The target is an antibiotic biosynthesis monooxygenase from Acinetobacter.

Target sequence: MYIVIFKATIRQLDSTYTEMAQKLRDKAIDQYHCVKFEACCENDFEIALSYWNSLEDIQRWQQDAEHLVAQHLGKEKWYQHFNIEICKIERTYSSTNRL

Starting minibinder: GNAFGNFDITEEEYQELLAAASEEGRERLILMRDFFEENADLGLSPEQRAQIYSIFFEKMGMSPDEARARAQAIVEANNQ

This is the structural model for those sequences.
């Protein structure tokens, strides 16, 4: 399994940001086989995590027209700086709630 | 970096769009042109280019159907 780690320092969000971000999240899951998407923001810092079974699906997602436009708007307007890392998950450990 | 090398709108048409646009519409037109100039290395297909134009035209206030039709016409005229 692979994880795409997006980190950004927010410069200025506009009225289109929330709508585009929601559309992209849904599209990644529904059309590009993204397994899970998680995001949080604290002050001006945003982290978004997406989980994938294959690098090929990530590559197809990276070529999506709406994704490319959103990345361009992020570079030009929304973010002061962003970083993207594509990692392979070597191990997973989790807890399970008991009923 | 390097422009796509095929911003499919002529300079004359681009200036006409800028002149007719609201302040927000002008910003979106500038971002649209900048997108194609900065992403030339992506090897985008005509279909992908049309989708990108359509996204920007909708943000300028066109209906989805009008935006798609205009975007397709622009890309088809340039790729013949």
């Amino acid at each position: 399994m692979y994880i795409v780690i997006f980190k950004a320092t927010i410069r200025q969000l506009d009225s289109t940001y929330t709508e585009m971000a929601q559309k992209l999240r849904d599209k990644a899951i529904d059309q590009y086989h993204c397994v899970k998407f998680e995001a949080c923001c604290e002050n001006d810092f945003e982290i978004a995590l997406s989980y994938w079974n294959s690098l090929e699906d990530i590559q197809r997602w990276q070529q999506d027209a709406e994704h490319l436009v959103a990345q361009h708007l992020g570079k030009e307007k929304w973010y002061q700086h962003f970083n993207i890392e594509i990692c392979k998950i070597e191990r997973t450990y989790s807890s399970t709630n008991r009923l | 970096g390097n422009a796509f090398g095929n911003f499919d709108i002529t300079e004359e048409e681009y200036q006409e769009l800028l002149a007719a646009a609201s302040e927000e519409g002008r910003e979106r037109l500038i971002l649209m042109r900048d997108f194609f100039e900065e992403n030339a290395d992506l090897g985008l297909s005509p279909e992908q280019r049309a989708q990108i134009y359509s996204i920007f035209f909708e943000k300028m206030g066109m209906s989805p159907d009008e935006a798609r039709a205009r975007a397709q016409a622009i890309v088809e005229a340039n790729n013949q």

Every structure and every effect on binding described here is computed, not measured.

Step 1 makes D34→T/F56→L in the starting binder, which serves as the template. D34 sits near the like charge of target E76, and F56 rests against target V69. Predicted affinity is lower. T34 gains a hydrogen bond to target H72, but L56 only grazes V69. The thinner hydrophobic contact probably costs more than removing the repulsion gains, and the template stays as it is.

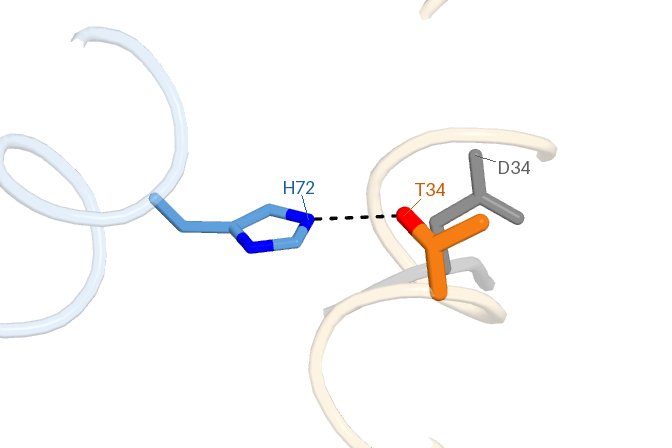
D34→T beside target H72, with the old side chain gray, the new one orange and the target blue. These views use one predicted model apiece and draw its polar contacts as dashes; only those that persist from model to model count as bonds in the text.

Step 2 tries F35→W/L42→R. F35, on binder helix 2, lies against target L68 and H72 and shares a backbone hydrogen bond with H72; loop residue L42 also covers L68. The variant comes out far behind in the prediction. It cannot be placed reliably on the target, so its contacts are unknown. A bulkier ring, a charge beside nonpolar L68, or both may be responsible.

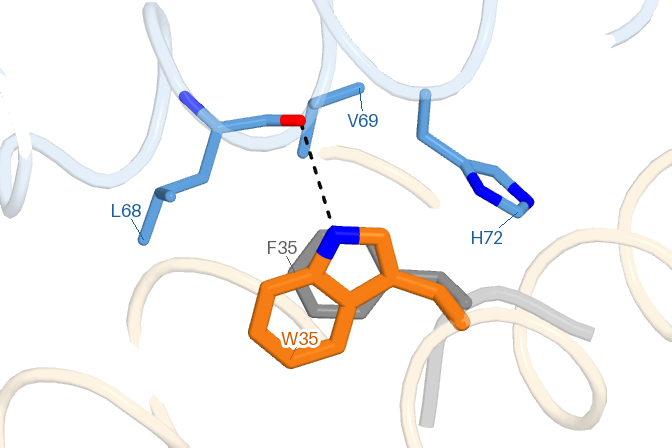
F35→W with target L68, V69 and H72.

In step 3, F35→H/E38→K replaces the ring on target L68 and H72, along with a glutamate that forms a salt bridge with target K75 but lies near the like charge of target E76. The predicted effect is strongly negative. No dependable binding mode emerges. Histidine is more polar than phenylalanine and may cover L68 poorly, while K38 could repel K75.

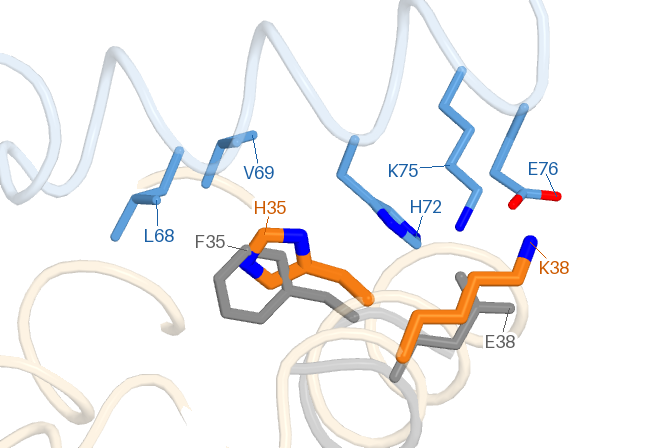
F35→H/E38→K laid onto the template's pose, with target L68, V69, H72, K75 and E76.

Step 4 is E27→R/D34→E. Binder E27 makes a salt bridge with target K77, and D34 neighbours target E76. This pair underperforms in silico. R27 finds no lasting partner, E34 still sits by E76, and binder K59 loses its contact with target M20. The likely problem is that an attraction is given up while the repulsion remains.

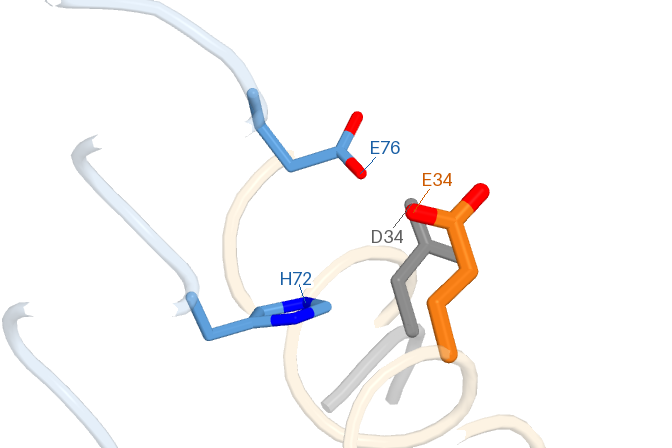
D34→E with target H72 and E76.

Step 5 introduces I9→F/Q48→T. I9 lies in a binder loop without steady target contact, while Q48, on helix 3, hydrogen-bonds to the backbone of target Q63. The result is far inferior by the score, and its placement is uncertain. Threonine may be too short to reach that backbone, or F9 may disturb the binder's own fold.

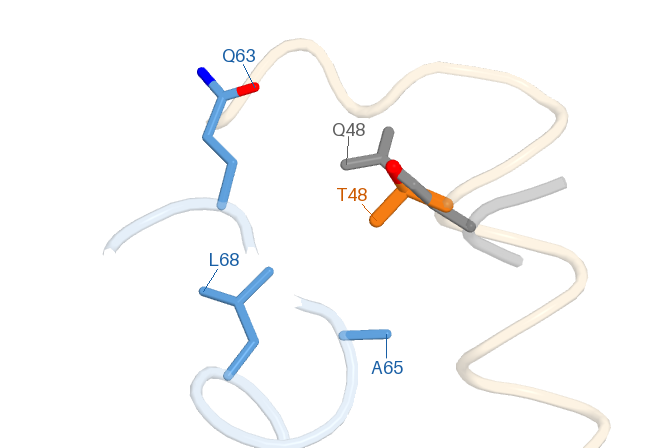
Q48→T with target Q63, A65 and L68.

Step 6 combines F35→V/I55→V. F35 covers target L68 and H72, and I55, on helix 3, meets target A65, E66 and V69. Predicted affinity is much lower. The modelled complex is too uncertain to assign contacts, but shrinking a side chain on each of these helices plausibly leaves the target's nonpolar patch poorly covered.

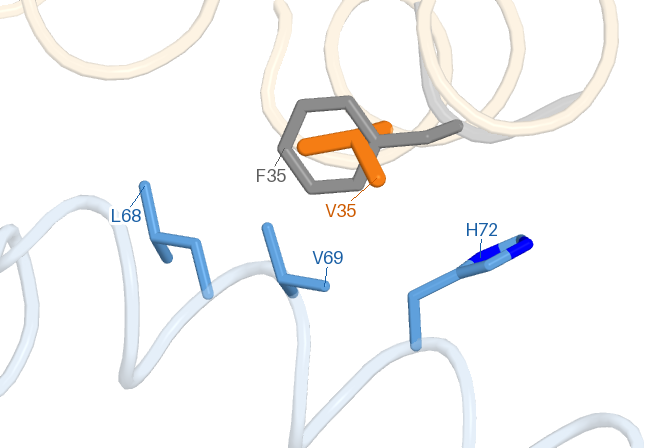
F35→V with target L68, V69 and H72.

Step 7 tests R28→A/S54→A. R28, on helix 2, only brushes target T16, and S54, on helix 3, has no regular partner on the target. The variant comes out ahead in the prediction and becomes the template. Neither alanine makes a steady target contact, and binder K59 leaves target M20, so the contacts do not explain the gain. Alanine's preference for helices may stabilize the two segments that carry the interface.

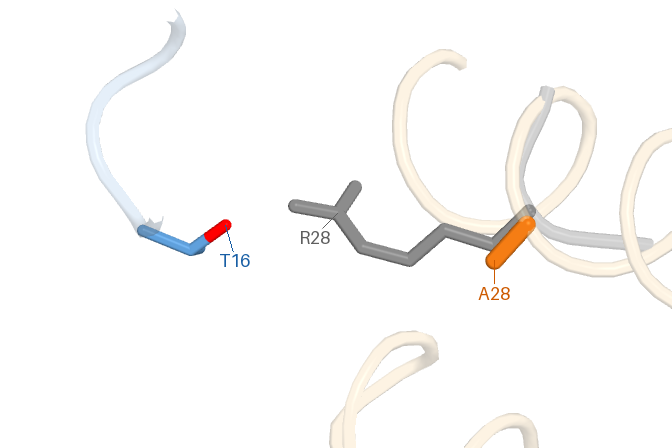
R28→A with target T16.

Step 8 makes D34→S/E38→Q. In this template D34 lightly touches target H72, while E38 still pairs with target K75 next to the like charge of target E76. The predicted effect is positive, and both changes are carried forward. S34 hydrogen-bonds to H72, Q38 hydrogen-bonds to both K75 and E76, and binder K59 returns to target M20. A neutral amide can both donate and accept hydrogen bonds, which probably suits adjacent opposite charges better than a carboxylate does. The contributions of the two changes cannot be separated.

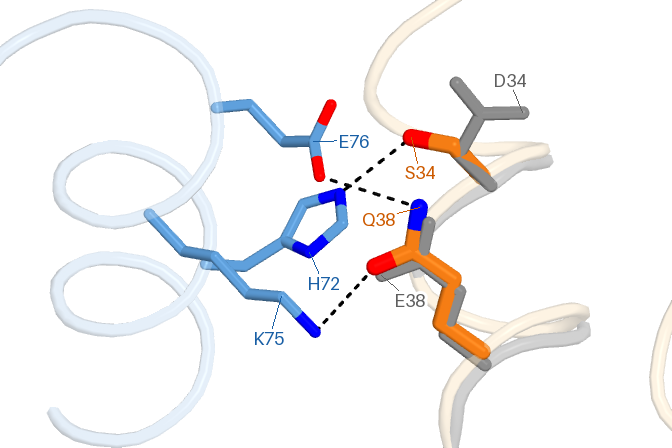
D34→S/E38→Q with target H72, K75 and E76.

Step 9 brings L31→K/F35→V, both on helix 2. L31 lies against target L73 and E76, F35 against target L68 and H72, and each shares a backbone hydrogen bond with H72. The design underperforms badly in silico. No trustworthy arrangement of the complex is found. A charged side chain beside L73 and the loss of the aromatic ring could each weaken the hydrophobic centre of the interface.

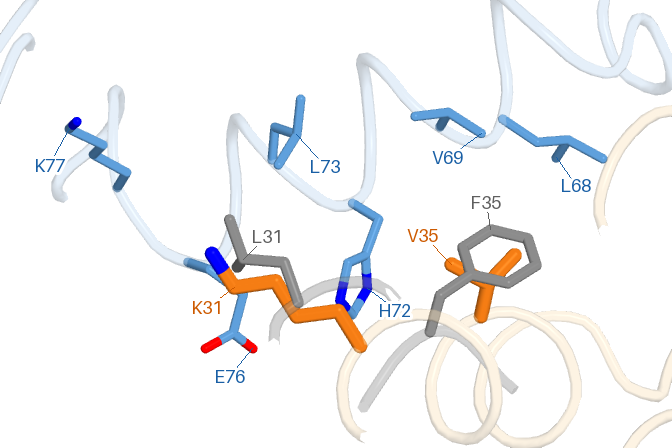
L31→K/F35→V with target L68, V69, H72, L73, E76 and K77.

Step 10 applies I52→V/F56→L to helix 3. I52 sits on target A65 and V69, and F56 also meets V69. By the score, the variant is much inferior. V52 keeps both partners, but L56 hardly reaches V69. Elsewhere, binder F35 picks up V69 and Q38 picks up target H72, while L31 loses its backbone hydrogen bond with H72 and K59 leaves target M20. Smaller side chains over V69 may let the binder settle differently. Step 1 also includes F56→L and also falls behind, though neither step isolates it.

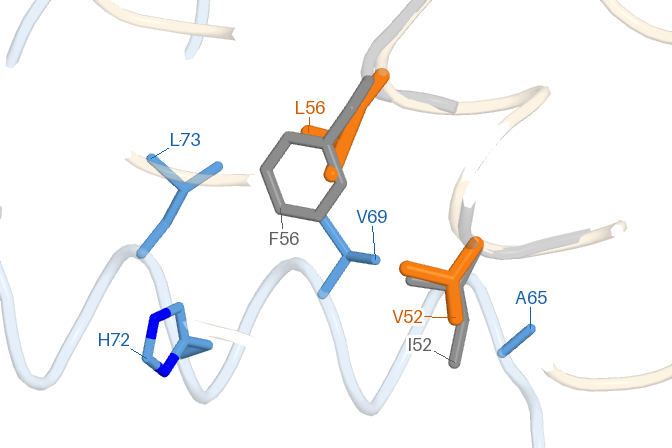
I52→V/F56→L with target A65, V69, H72 and L73.

Step 11 pairs F35→V/K59→Y, replacing the ring on target L68 and H72 and the helix 3 lysine that leans on target M20. Predicted affinity is far lower. Y59 hydrogen-bonds to target D14 and K77 and rests on target T16, but V35 keeps only its packing against H72. Binder L31, Q38 and I55 also lose contacts with target L73, E76 and A65, respectively. New bonds at the edge apparently cannot make up for a loosened centre.

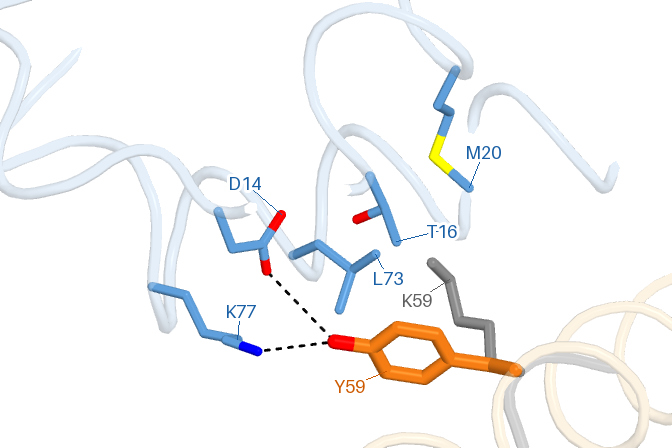
K59→Y with target D14, T16, M20, L73 and K77.

Step 12 is F35→I/I52→Y. F35 contacts target L68 and H72, and I52 contacts target A65 and V69. The predicted effect is large and negative, with no reliable model of the complex. Moving the aromatic ring from one helix to the other may leave a gap at binder position 35 and crowd the surface under position 52.

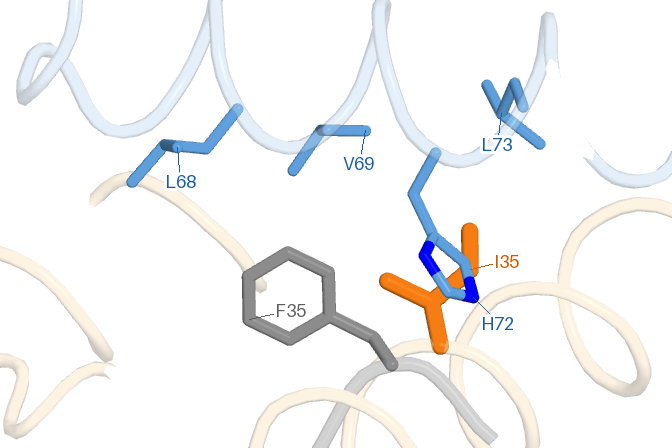
F35→I with target L68, V69, H72 and L73.

Step 13 tries F4→A/K59→L. F4 is in a binder loop with no persistent target contact, and K59 lies against target M20. This variant outperforms the template in silico and replaces it. A4 likewise has no steady partner, and L59 only skims target T16 and L73, so the contacts offer little explanation. Leucine may suit this partly nonpolar edge better than a charge does, or removing the loop's phenylalanine may help indirectly.

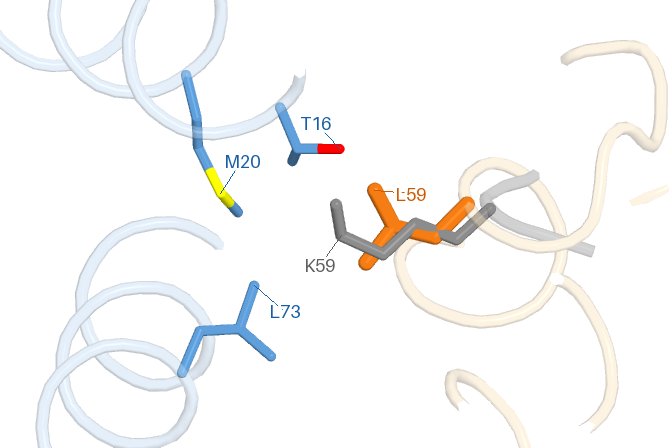
K59→L with target T16, M20 and L73.

Step 14 makes F35→L/L59→A. F35 still covers target L68 and H72, and L59 has its light contacts with target T16 and L73. The design comes out behind in the prediction. L35 keeps the packing and backbone hydrogen bond with H72 but trades L68 for target V69, and A59 has no steady contact. Leucine seems to replace only part of what the ring provides, although trimming position 59 may also contribute.

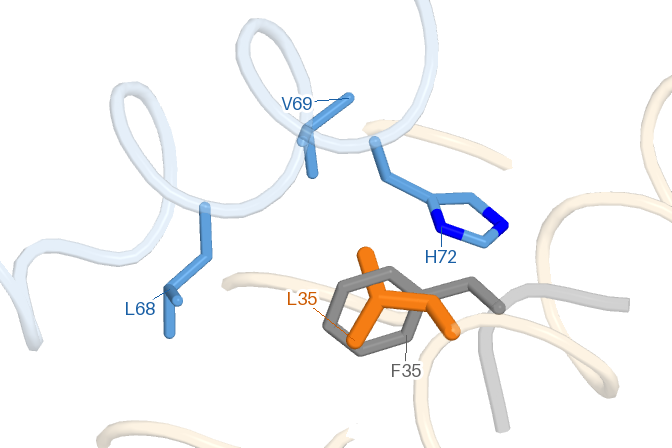
F35→L with target L68, V69 and H72.

Step 15 tests F35→V/L42→D. Both binder residues lie on target L68, and F35 also engages target H72. Predicted affinity is lower. V35 touches only H72, and D42 makes no stable contact. Binder L31 loses its backbone hydrogen bond with H72, Q38 its hydrogen bond to target E76, and I55 its contact with target A65. Uncovering L68 is a likely cost, since neither a short valine nor a charged aspartate shields it.

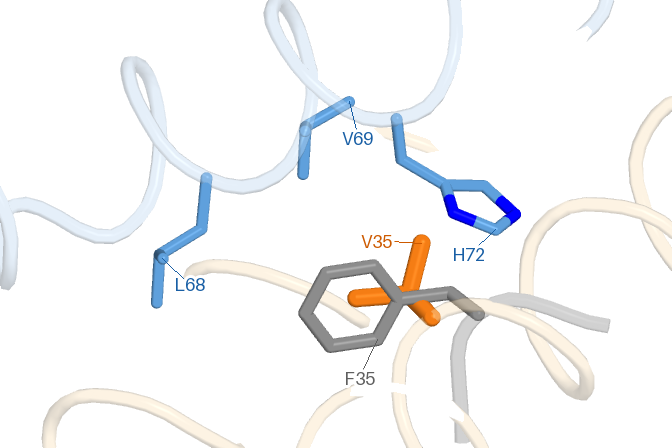
F35→V beside target L68, V69 and H72.

Step 16 introduces I52→F/L59→F. I52 rests on target A65 and V69, while L59 just reaches target T16 and L73. The variant is far inferior by the score. F52 adds target L68 to the earlier partners, and F59 lies against target M20, V69 and L73, but binder L42 loses L68. The two rings touch more of the target yet may fit it less well, with F52 perhaps displacing L42.

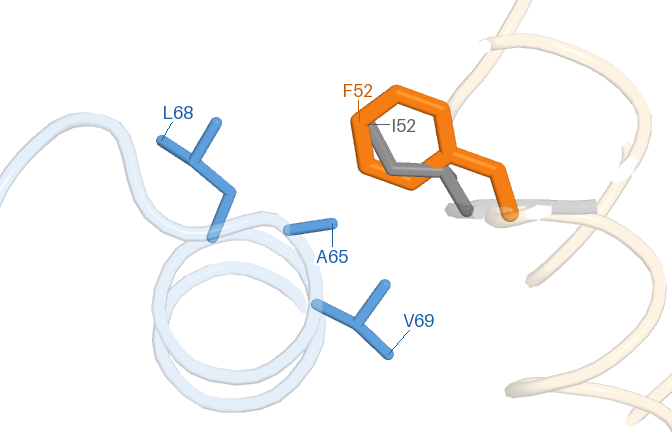
I52→F with target A65, L68 and V69.

The best design overall is the template from step 13, which carries F4→A/R28→A/D34→S/E38→Q/S54→A/K59→L. Its predicted affinity is much higher than that of the starting binder, and its interface is modelled with confidence.

Final sequence: GNAAGNFDITEEEYQELLAAASEEGREALILMRSFFEQNADLGLSPEQRAQIYAIFFELMGMSPDEARARAQAIVEANNQ

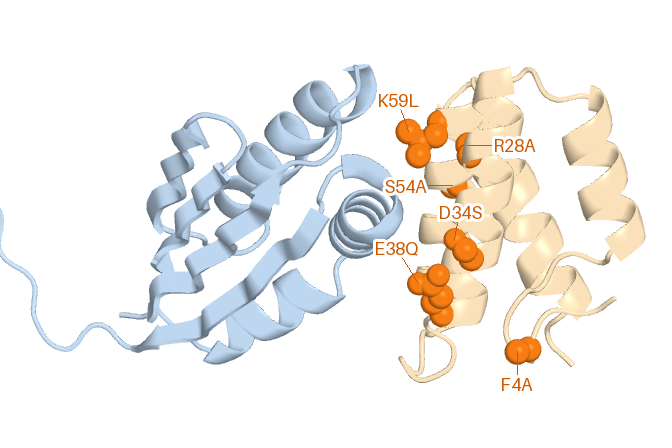
The final complex, with the target pale blue, the binder pale orange and the side chains that differ from the start as orange spheres.

The predictions favor a binder that lays helices 2 and 3 along the target's helical stretch from Q63 to K77. The centre calls for hydrophobic side chains of well-matched size: binder L31 on target L73 and E76, F35 on target L68 and H72, L42 on L68, and I52, I55 and F56 around target V69. Binder Q51 joins I52 and I55 on target A65. Every variant that replaces F35 falls behind, although each also carries a second change.

Around that centre, the predictions favor polar partners: an acid at binder position 27 for target K77, neutral S34 for target H72, neutral Q38 for target K75 and E76, and Q48 for the backbone of target Q63. Where contact is slight or absent, the favored design has alanine at binder positions 4, 28 and 54 and leucine at 59.

Judging from these paired changes, the things to avoid are shrinking or enlarging the central hydrophobic side chains, placing charges at binder positions 31 or 42, setting positive residues opposite target K75 or K77, and giving up central packing for extra contacts at the edge.